Target, ribosomal silencing factor RsfS from an Acidobacteriota bacterium: MSKALKKEIVEDEPTPVKAASLSVDEEILDQVRMAVAAAEEKKAENIVALRLSALTEFTDYFIICTGNSTRQTQAIADEVTAQLKKNYRLRPLNTEGYTSAEWILIDFGAFVLHVFTETSRSFYDLERLWRDAEVVRF

Starting minibinder: DWEDYAERALKKALDVLTSKDGSIEEVEEAAEAIREILDRLENKEDDDDDDDDDDRPIIPLLKALLILLERGIRRFERRRR

In silico complex, binder last:
Amino acid sequence: MSKALKKEIVEDEPTPVKAASLSVDEEILDQVRMAVAAAEEKKAENIVALRLSALTEFTDYFIICTGNSTRQTQAIADEVTAQLKKNYRLRPLNTEGYTSAEWILIDFGAFVLHVFTETSRSFYDLERLWRDAEVVRF
Amino acid sequence: DWEDYAERALKKALDVLTSKDGSIEEVEEAAEAIREILDRLENKEDDDDDDDDDDRPIIPLLKALLILLERGIRRFERRRR
């Protein structure tokens, strides 16, 4: 009944209640880690994950990264989507900007992926707007 | 000019989205302003039939912010009920 069964066998074997109490947020954080790794695989630059749950109730995390061309932003978005579908059966709730690919936004529910070109990222400067957000480190 | 209006509406939407203290009225006002701007941009696009949308990255941002604001409205409406 616990997250330990998803890992096959729990290594720290008194199966503590805290493992069960963390399962939802830890599962979301694992999805964010997968998204970051997928973006890194496609050579995304300046990847930042922001935890927004303490600041707003509209979403839990942003992932913000940069592709060096509109083709690369599409490739990053595609790889993130594919890995989340493969490993978590997670599908986008909404996608915007994929065709122009200057800024691709994919709403995965608890987190939102932003893939910018460098010019668009500098223009919007989303990180400044949420500068009080906790930066999630991986 | 409308770019100043759009910028102010964008800043208001971001302010609402970054605050846990926003009221349903503030969220609804921000969403309505964003809808208005999108409606204007889409009507301009239909009317002129040119490719200004290639130079306007603001439409994807506005749509993104509207998605978030509408999620907030639904959460407030459930609590009000």

All structures and outcomes here were computed, not measured.

## Variant 1: T18F

In the binder's first helix, T18F replaced a threonine lying against target Trp130. The edit was expected to hurt and was dropped. No reliable binding pose emerged, perhaps because a rigid aromatic ring did not fit beside the tryptophan.

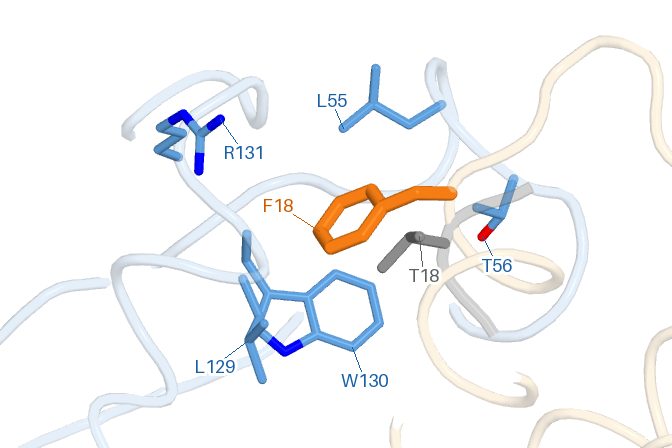
T18F near target Leu55, Leu129 and Trp130, with the old side chain gray, the new one orange and target residues blue. The close-ups each come from a single predicted structure, whose polar contacts are dashed; the text goes by what most predictions agree on, which may be fewer bonds.

## Variant 2: L14M, L17V, L61Y, K63G

Binder Leu14 had touched target Leu129, and Leu17 had met Thr56 and Phe58. On the third helix, Leu61 lay against target Trp103 and Tyr124, and Lys63 against Glu96. Together, the edits were expected to hurt. The binder could not be placed confidently, possibly because three interface leucines changed shape at once.

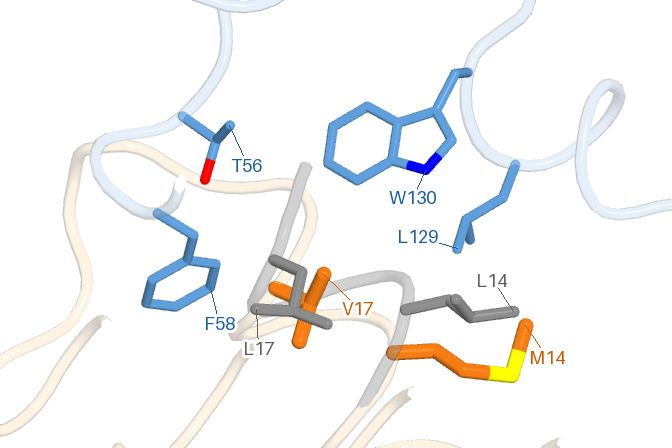
L17V and L14M with target Thr56, Phe58, Leu129 and Trp130.

## Variant 3: V27T, P57R, L61F, L68N

All four replaced residues had contacted target aromatics: Val27 met Phe58, Pro57 met Tyr124, Leu61 met Trp103 and Tyr124, and Leu68 met Phe62. This set was also expected to hurt. Its pose was uncertain, and polar groups facing hydrophobic rings may have contributed.

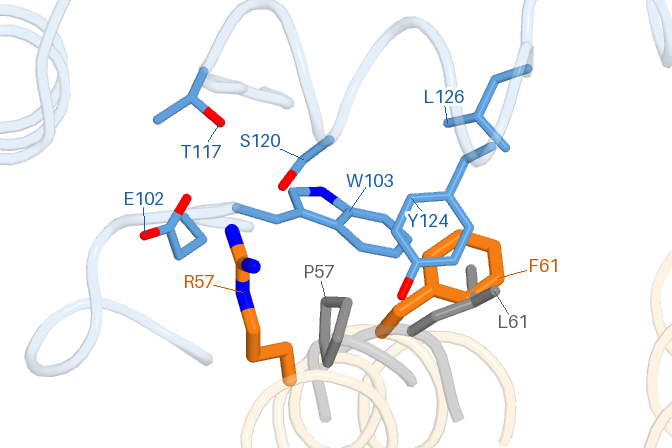
L61F and P57R, laid onto the baseline's pose, near target Trp103 and Tyr124.

## Variant 4: L68F

L68F enlarged a third-helix leucine that had rested on target Phe62. Expected to help, it entered the baseline. The new ring kept that contact and reached target Leu105 and Val112, although binder Ile67 lost touch with target Asn94. Phenylalanine probably filled this hydrophobic patch on the target's strands more completely.

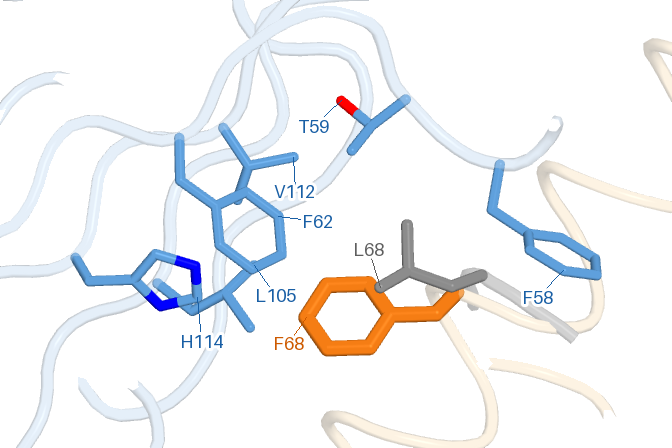
L68F among target Phe58, Phe62, Leu105 and Val112.

## Variant 5: I67Y

The neighboring binder residue, Ile67, had contacted target Glu96. Tyrosine here was expected to hurt, so isoleucine stayed. The new side chain touched target Asn94, Leu105 and Asp107 and hydrogen-bonded to the aspartate. These added contacts did not explain the setback.

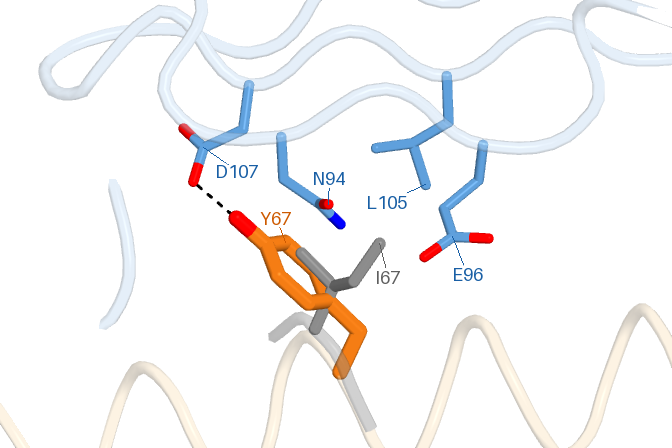
I67Y beside target Asn94, Glu96, Leu105 and Asp107.

## Variant 6: R71K, R78A

Binder Arg71 had formed a salt bridge with target Asp107 and hydrogen bonds to Thr59 and the backbones of Phe58 and Gly109. Binder Arg78, further along the third helix, had no stable partner. The pair was expected to help greatly and was carried forward.

Lys71 kept the links to target Asp107 and Gly109 while lying against Phe58 and Val112, and binder Ile67 regained target Asn94. The slimmer lysine may have suited this partly hydrophobic site better, though neither edit was tried alone.

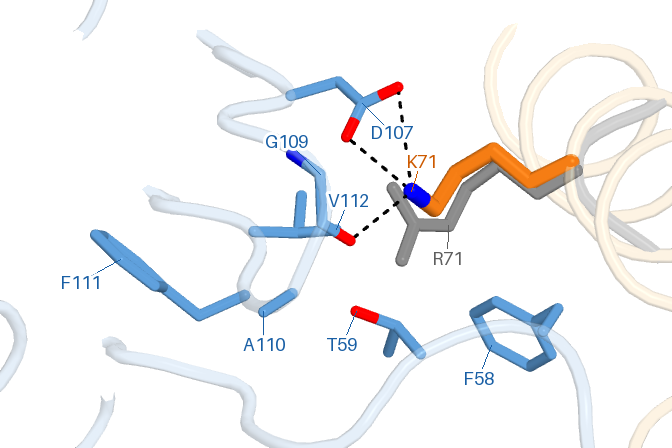
R71K with target Phe58, Asp107, Gly109 and Val112.

## Variant 7: S19N, P60L, I67L, F68K

Binder Ser19 had grazed target Leu55 and Thr56, Pro60 had met Tyr124, and Ile67 had touched Asn94, Glu96 and Leu105. Binder Phe68 sat among target Phe58, Phe62, Leu105, His114 and Trp130. The edits were expected to hurt badly. No dependable pose was found, and burying a charge at position 68 was a plausible cause.

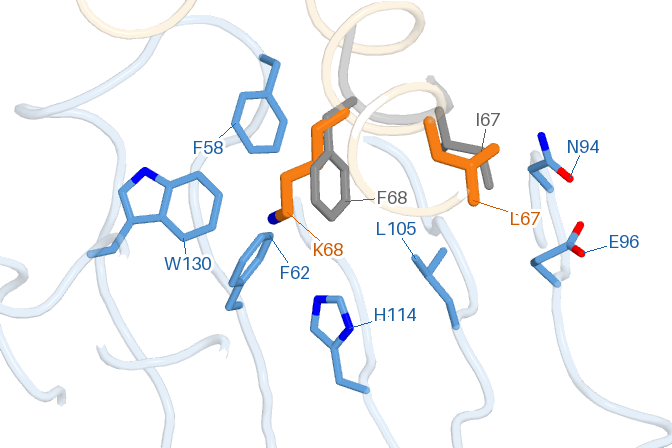
F68K and I67L, laid onto the baseline's pose, near target Phe62, Asn94 and Leu105.

## Variant 8: T18Q, A64P

Binder Thr18 and Ala64 had rested on target Trp130 and Trp103, respectively. Replacing both was expected to hurt severely. The complex could not be modelled with confidence, perhaps because proline, lacking a backbone amide hydrogen, disrupted the third helix.

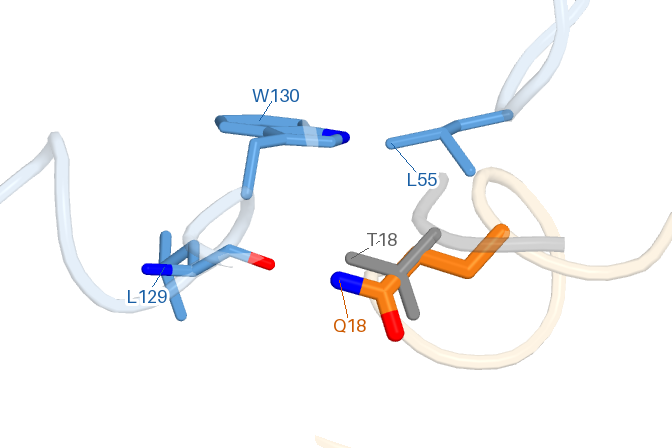
T18Q, laid onto the baseline's pose, near target Leu55, Leu129 and Trp130.

## Variant 9: L17H, P57L, K63M, K71R

Binder Leu17 had engaged target Thr56 and Phe58, and Pro57 had met Phe123 and Tyr124. Lys63 and Lys71 formed salt bridges with target Glu96 and Asp107. The combination was expected to hurt considerably and gave no trustworthy pose. Restoring arginine may have undone an earlier gain, but any of the other edits could have contributed.

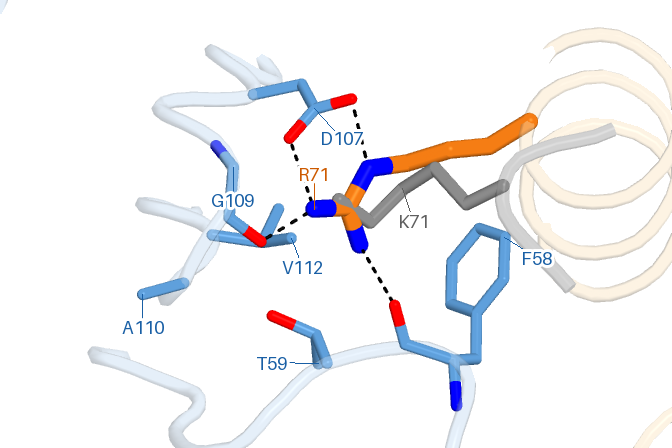
K71R with target Phe58, Thr59, Asp107 and Gly109.

## Variant 10: T18Q, R79A

Binder Thr18 had touched target Trp130, while Arg79 formed a salt bridge with target Glu57. Little change was expected, and the baseline stood. Gln18 kept its tryptophan contact and hydrogen-bonded to the backbone of target Leu129, while Ala79 lost the bridge. The effects were probably small or offsetting, which pointed to A64P as the problem in variant 8.

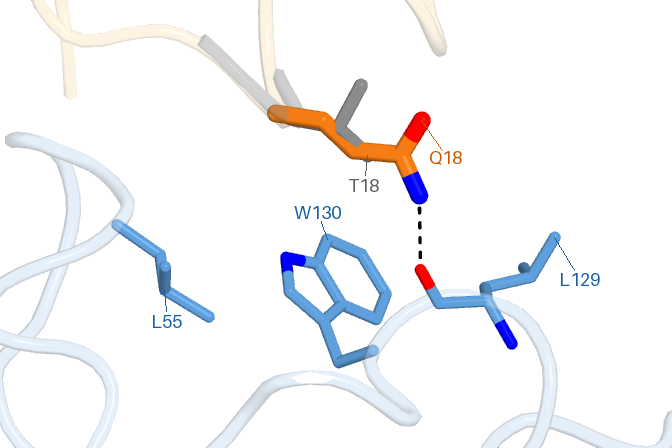
T18Q beside target Leu55, Leu129 and Trp130.

## Variant 11: D21G

D21G removed a binder loop side chain with no lasting target contact. It was expected to be neutral and was not kept. Glycine only brushed target Glu57, consistent with a peripheral position.

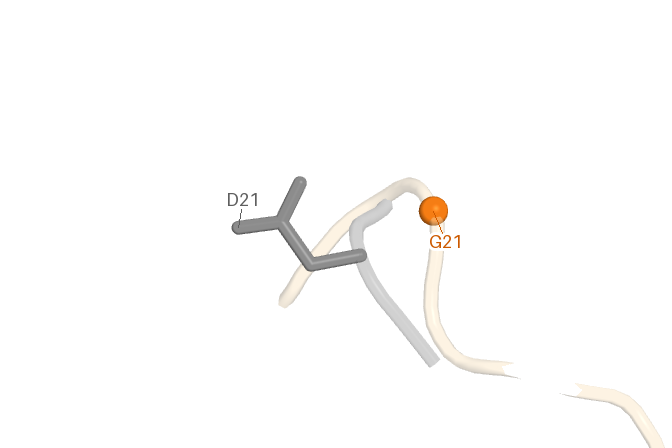
D21G, with no target residue close enough to draw.

## Variant 12: K20P, I67Y, G72L, R80Q

Binder Lys20 had reached from its loop along target Ser53 to Glu57, forming a salt bridge with the latter. Ile67 touched target Asn94, Glu96 and Leu105, Gly72 grazed Phe58, and Arg80 had no regular partner. The set was expected to help, and all four edits joined the baseline.

Pro20 kept only target Leu55, Tyr67 met Asn94 and hydrogen-bonded to Asp107, and Leu72 covered Glu57 and Phe58. Binder Leu17 switched its backbone hydrogen bond from target Thr56 to Trp130, and Lys71 gained one to the Phe58 backbone. Binder Lys63 and Phe68 lost target Glu96 and His114, respectively.

Leucine may have added hydrophobic burial and steadied the helix relative to glycine, but no edit was isolated. Given variant 5, Tyr67 either depended on its new surroundings or was carried by its companions.

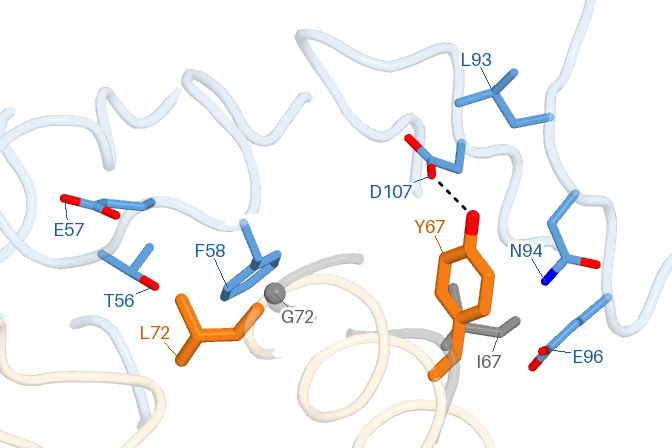
I67Y and G72L with target Glu57, Phe58, Asn94 and Asp107.

## Variant 13: D21G, E32Q

Neither binder Asp21 nor Glu32, on the second helix, had consistently touched the target. No real difference was expected, so both stayed. Their replacements also made no stable contacts, suggesting that these charges mattered little.

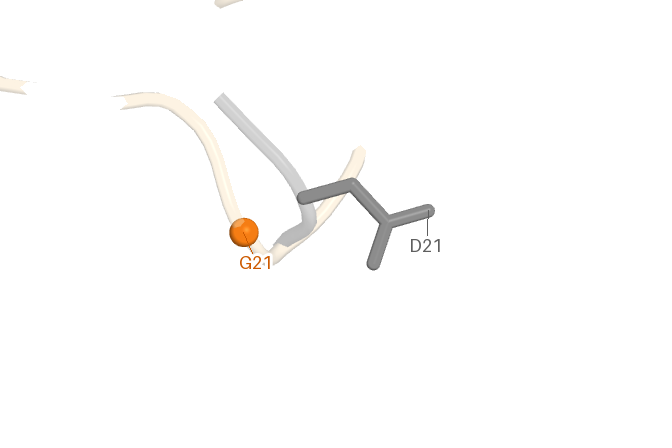
D21G, without any target residue in drawing range.

## Variant 14: P57K, P60G

Early in the third helix, binder Pro57 had touched target Phe123 and hydrogen-bonded through its backbone to Tyr124, while Pro60 rested on Trp103. Exchanging both was expected to hurt. Lys57 retained both partners, but Gly60 scarcely reached target Trp103, and binder Phe68 lost target Trp130. Reduced packing and greater flexibility at position 60 were a likely explanation.

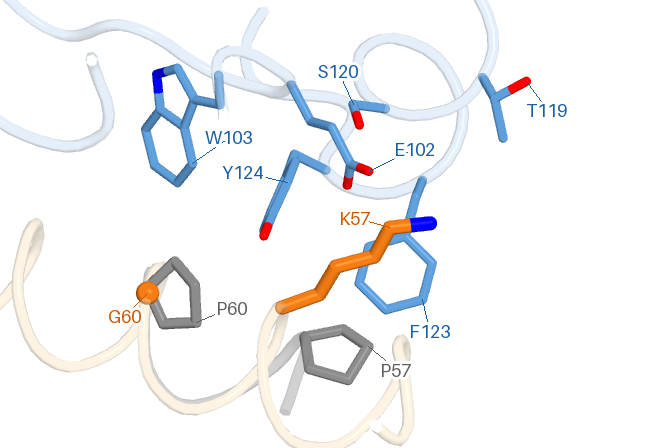
P57K and P60G near target Trp103, Phe123 and Tyr124.

## Variant 15: L61S, K63L, A64E, R79K

Binder Leu61 and Ala64 had shared target Trp103, with the leucine also meeting Tyr124. Arg79 paired with target Glu57, and Lys63 had no persistent contact. These edits were expected to hurt sharply. No credible pose remained, possibly because serine and glutamate made poor partners for the aromatic surface.

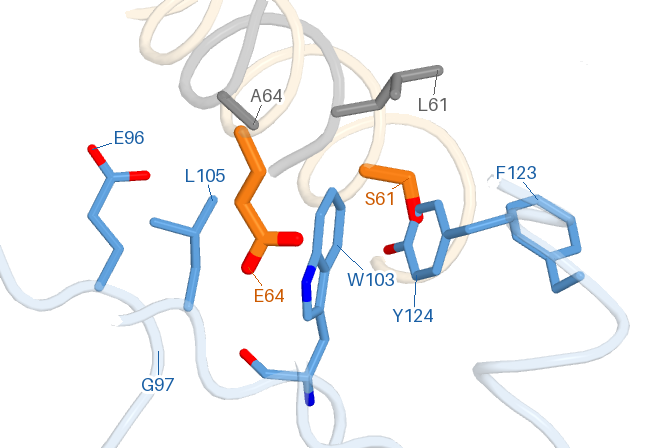
A64E and L61S, laid onto the baseline's pose, near target Trp103, Leu105 and Tyr124.

## Variant 16: T18Q, A30V, D47A, P57K

Binder Thr18 had contacted target Trp130, and Pro57 had met Phe123 and Tyr124. Ala30 and Asp47, on the second helix, lacked stable contacts. The variant was expected neither to help nor to hurt and was set aside.

Gln18 again bonded to the backbone of target Leu129, and Lys57 preserved the proline's contacts. Binder Leu17 switched back to target Thr56, while Pro20 lost Leu55 and Phe68 lost Trp130. The apparent tolerance of Lys57 cast further suspicion on P60G in variant 14.

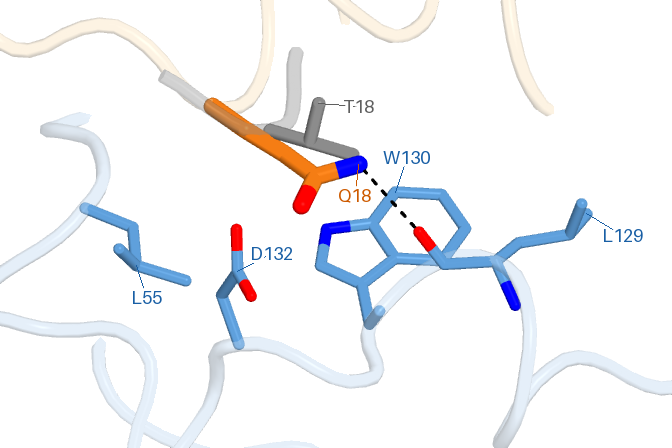
T18Q with target Leu55, Leu129, Trp130 and Asp132.

## Variant 17: K12E

K12E reversed the charge of a first-helix residue with no sustained target contact. No appreciable effect was expected, and lysine stayed. Glutamate found no partner either, which probably explained the indifference.

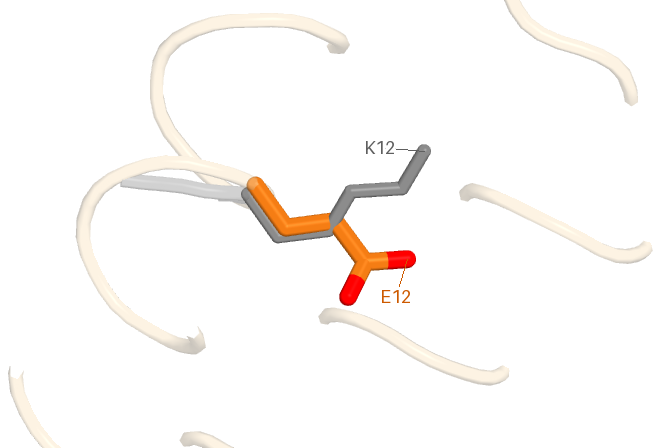
K12E, with no target residue near enough to show.

## Variant 18: L14A, L17F, P57S, F68L

Binder Leu14 had met target Leu129, Leu17 had engaged Phe58 and Trp130, and Pro57 had contacted Phe123 and Tyr124. Binder Phe68 spanned target Phe58, Phe62, Leu105, Val112 and Trp130. The changes were expected to hurt and were discarded.

The binder shifted, bringing Phe17 to target Leu52, Ser53 and Trp130, and Ala14 against Leu129 and Trp130. Ser57 lost the hydrogen bond to target Tyr124, and Leu68 kept only Phe62. Poorer filling of that patch fitted the lesson of variant 4, though the shift obscured individual effects.

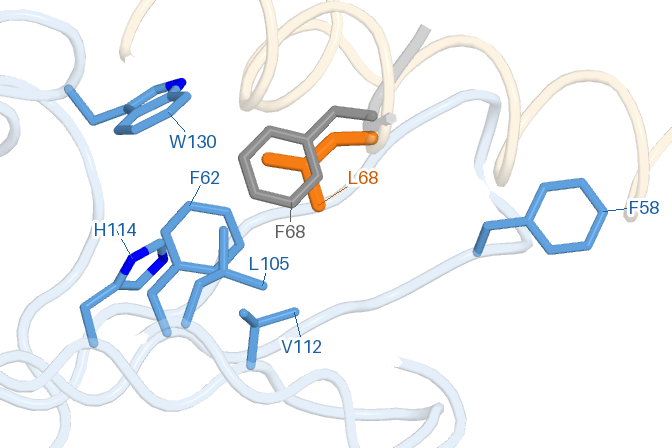
F68L among target Phe58, Phe62, Leu105, Val112 and Trp130.

## The final design

Variant 12 was the best overall, and its predicted binding was far better than that of the start. It carried K20P, I67Y, F68 from the L68F edit, R71K, G72L, R78A and R80Q, and its interface was modelled confidently.

Final sequence: DWEDYAERALKKALDVLTSPDGSIEEVEEAAEAIREILDRLENKEDDDDDDDDDDRPIIPLLKALLYFLEKLIRRFEARQR

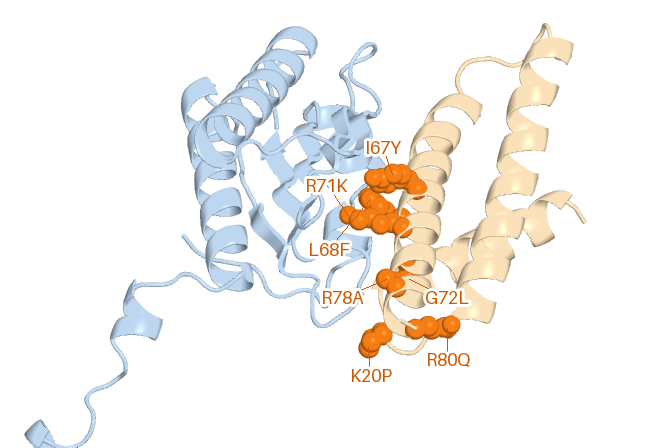
The final complex, with the target pale blue, the binder pale orange and side chains that differ from the start as orange spheres.

## What the predictions favored

The binder's third helix carried most of the interface. The clearest preference was for phenylalanine at position 68, covering target Phe58, Phe62, Leu105, Val112 and Trp130. Lys71 beside target Asp107 and Leu72 over Phe58 were favored within groups of edits, while support for Tyr67 was mixed. Nonpolar binder residues Pro60, Leu61 and Ala64 covered target Trp103, and Arg75 and Arg79 met target Glu57, although Arg79 seemed dispensable.

On the first helix, Leu14, Leu17 and Thr18 met target Leu129, Phe58 and Trp130. Glutamine at 18 and lysine at 57 appeared tolerable, and edits at binder positions 12, 21, 30, 32 and 47 made little difference.

The predictions argued against phenylalanine at 18 and, from combined edits, against a smaller or charged residue at 68, glycine at 60, proline at 64, and polar replacements at 61 and 64. Overall, they favored an intact helix with close-fitting hydrophobic side chains over the target's aromatics, and positive charges beside target Asp107 and Glu57.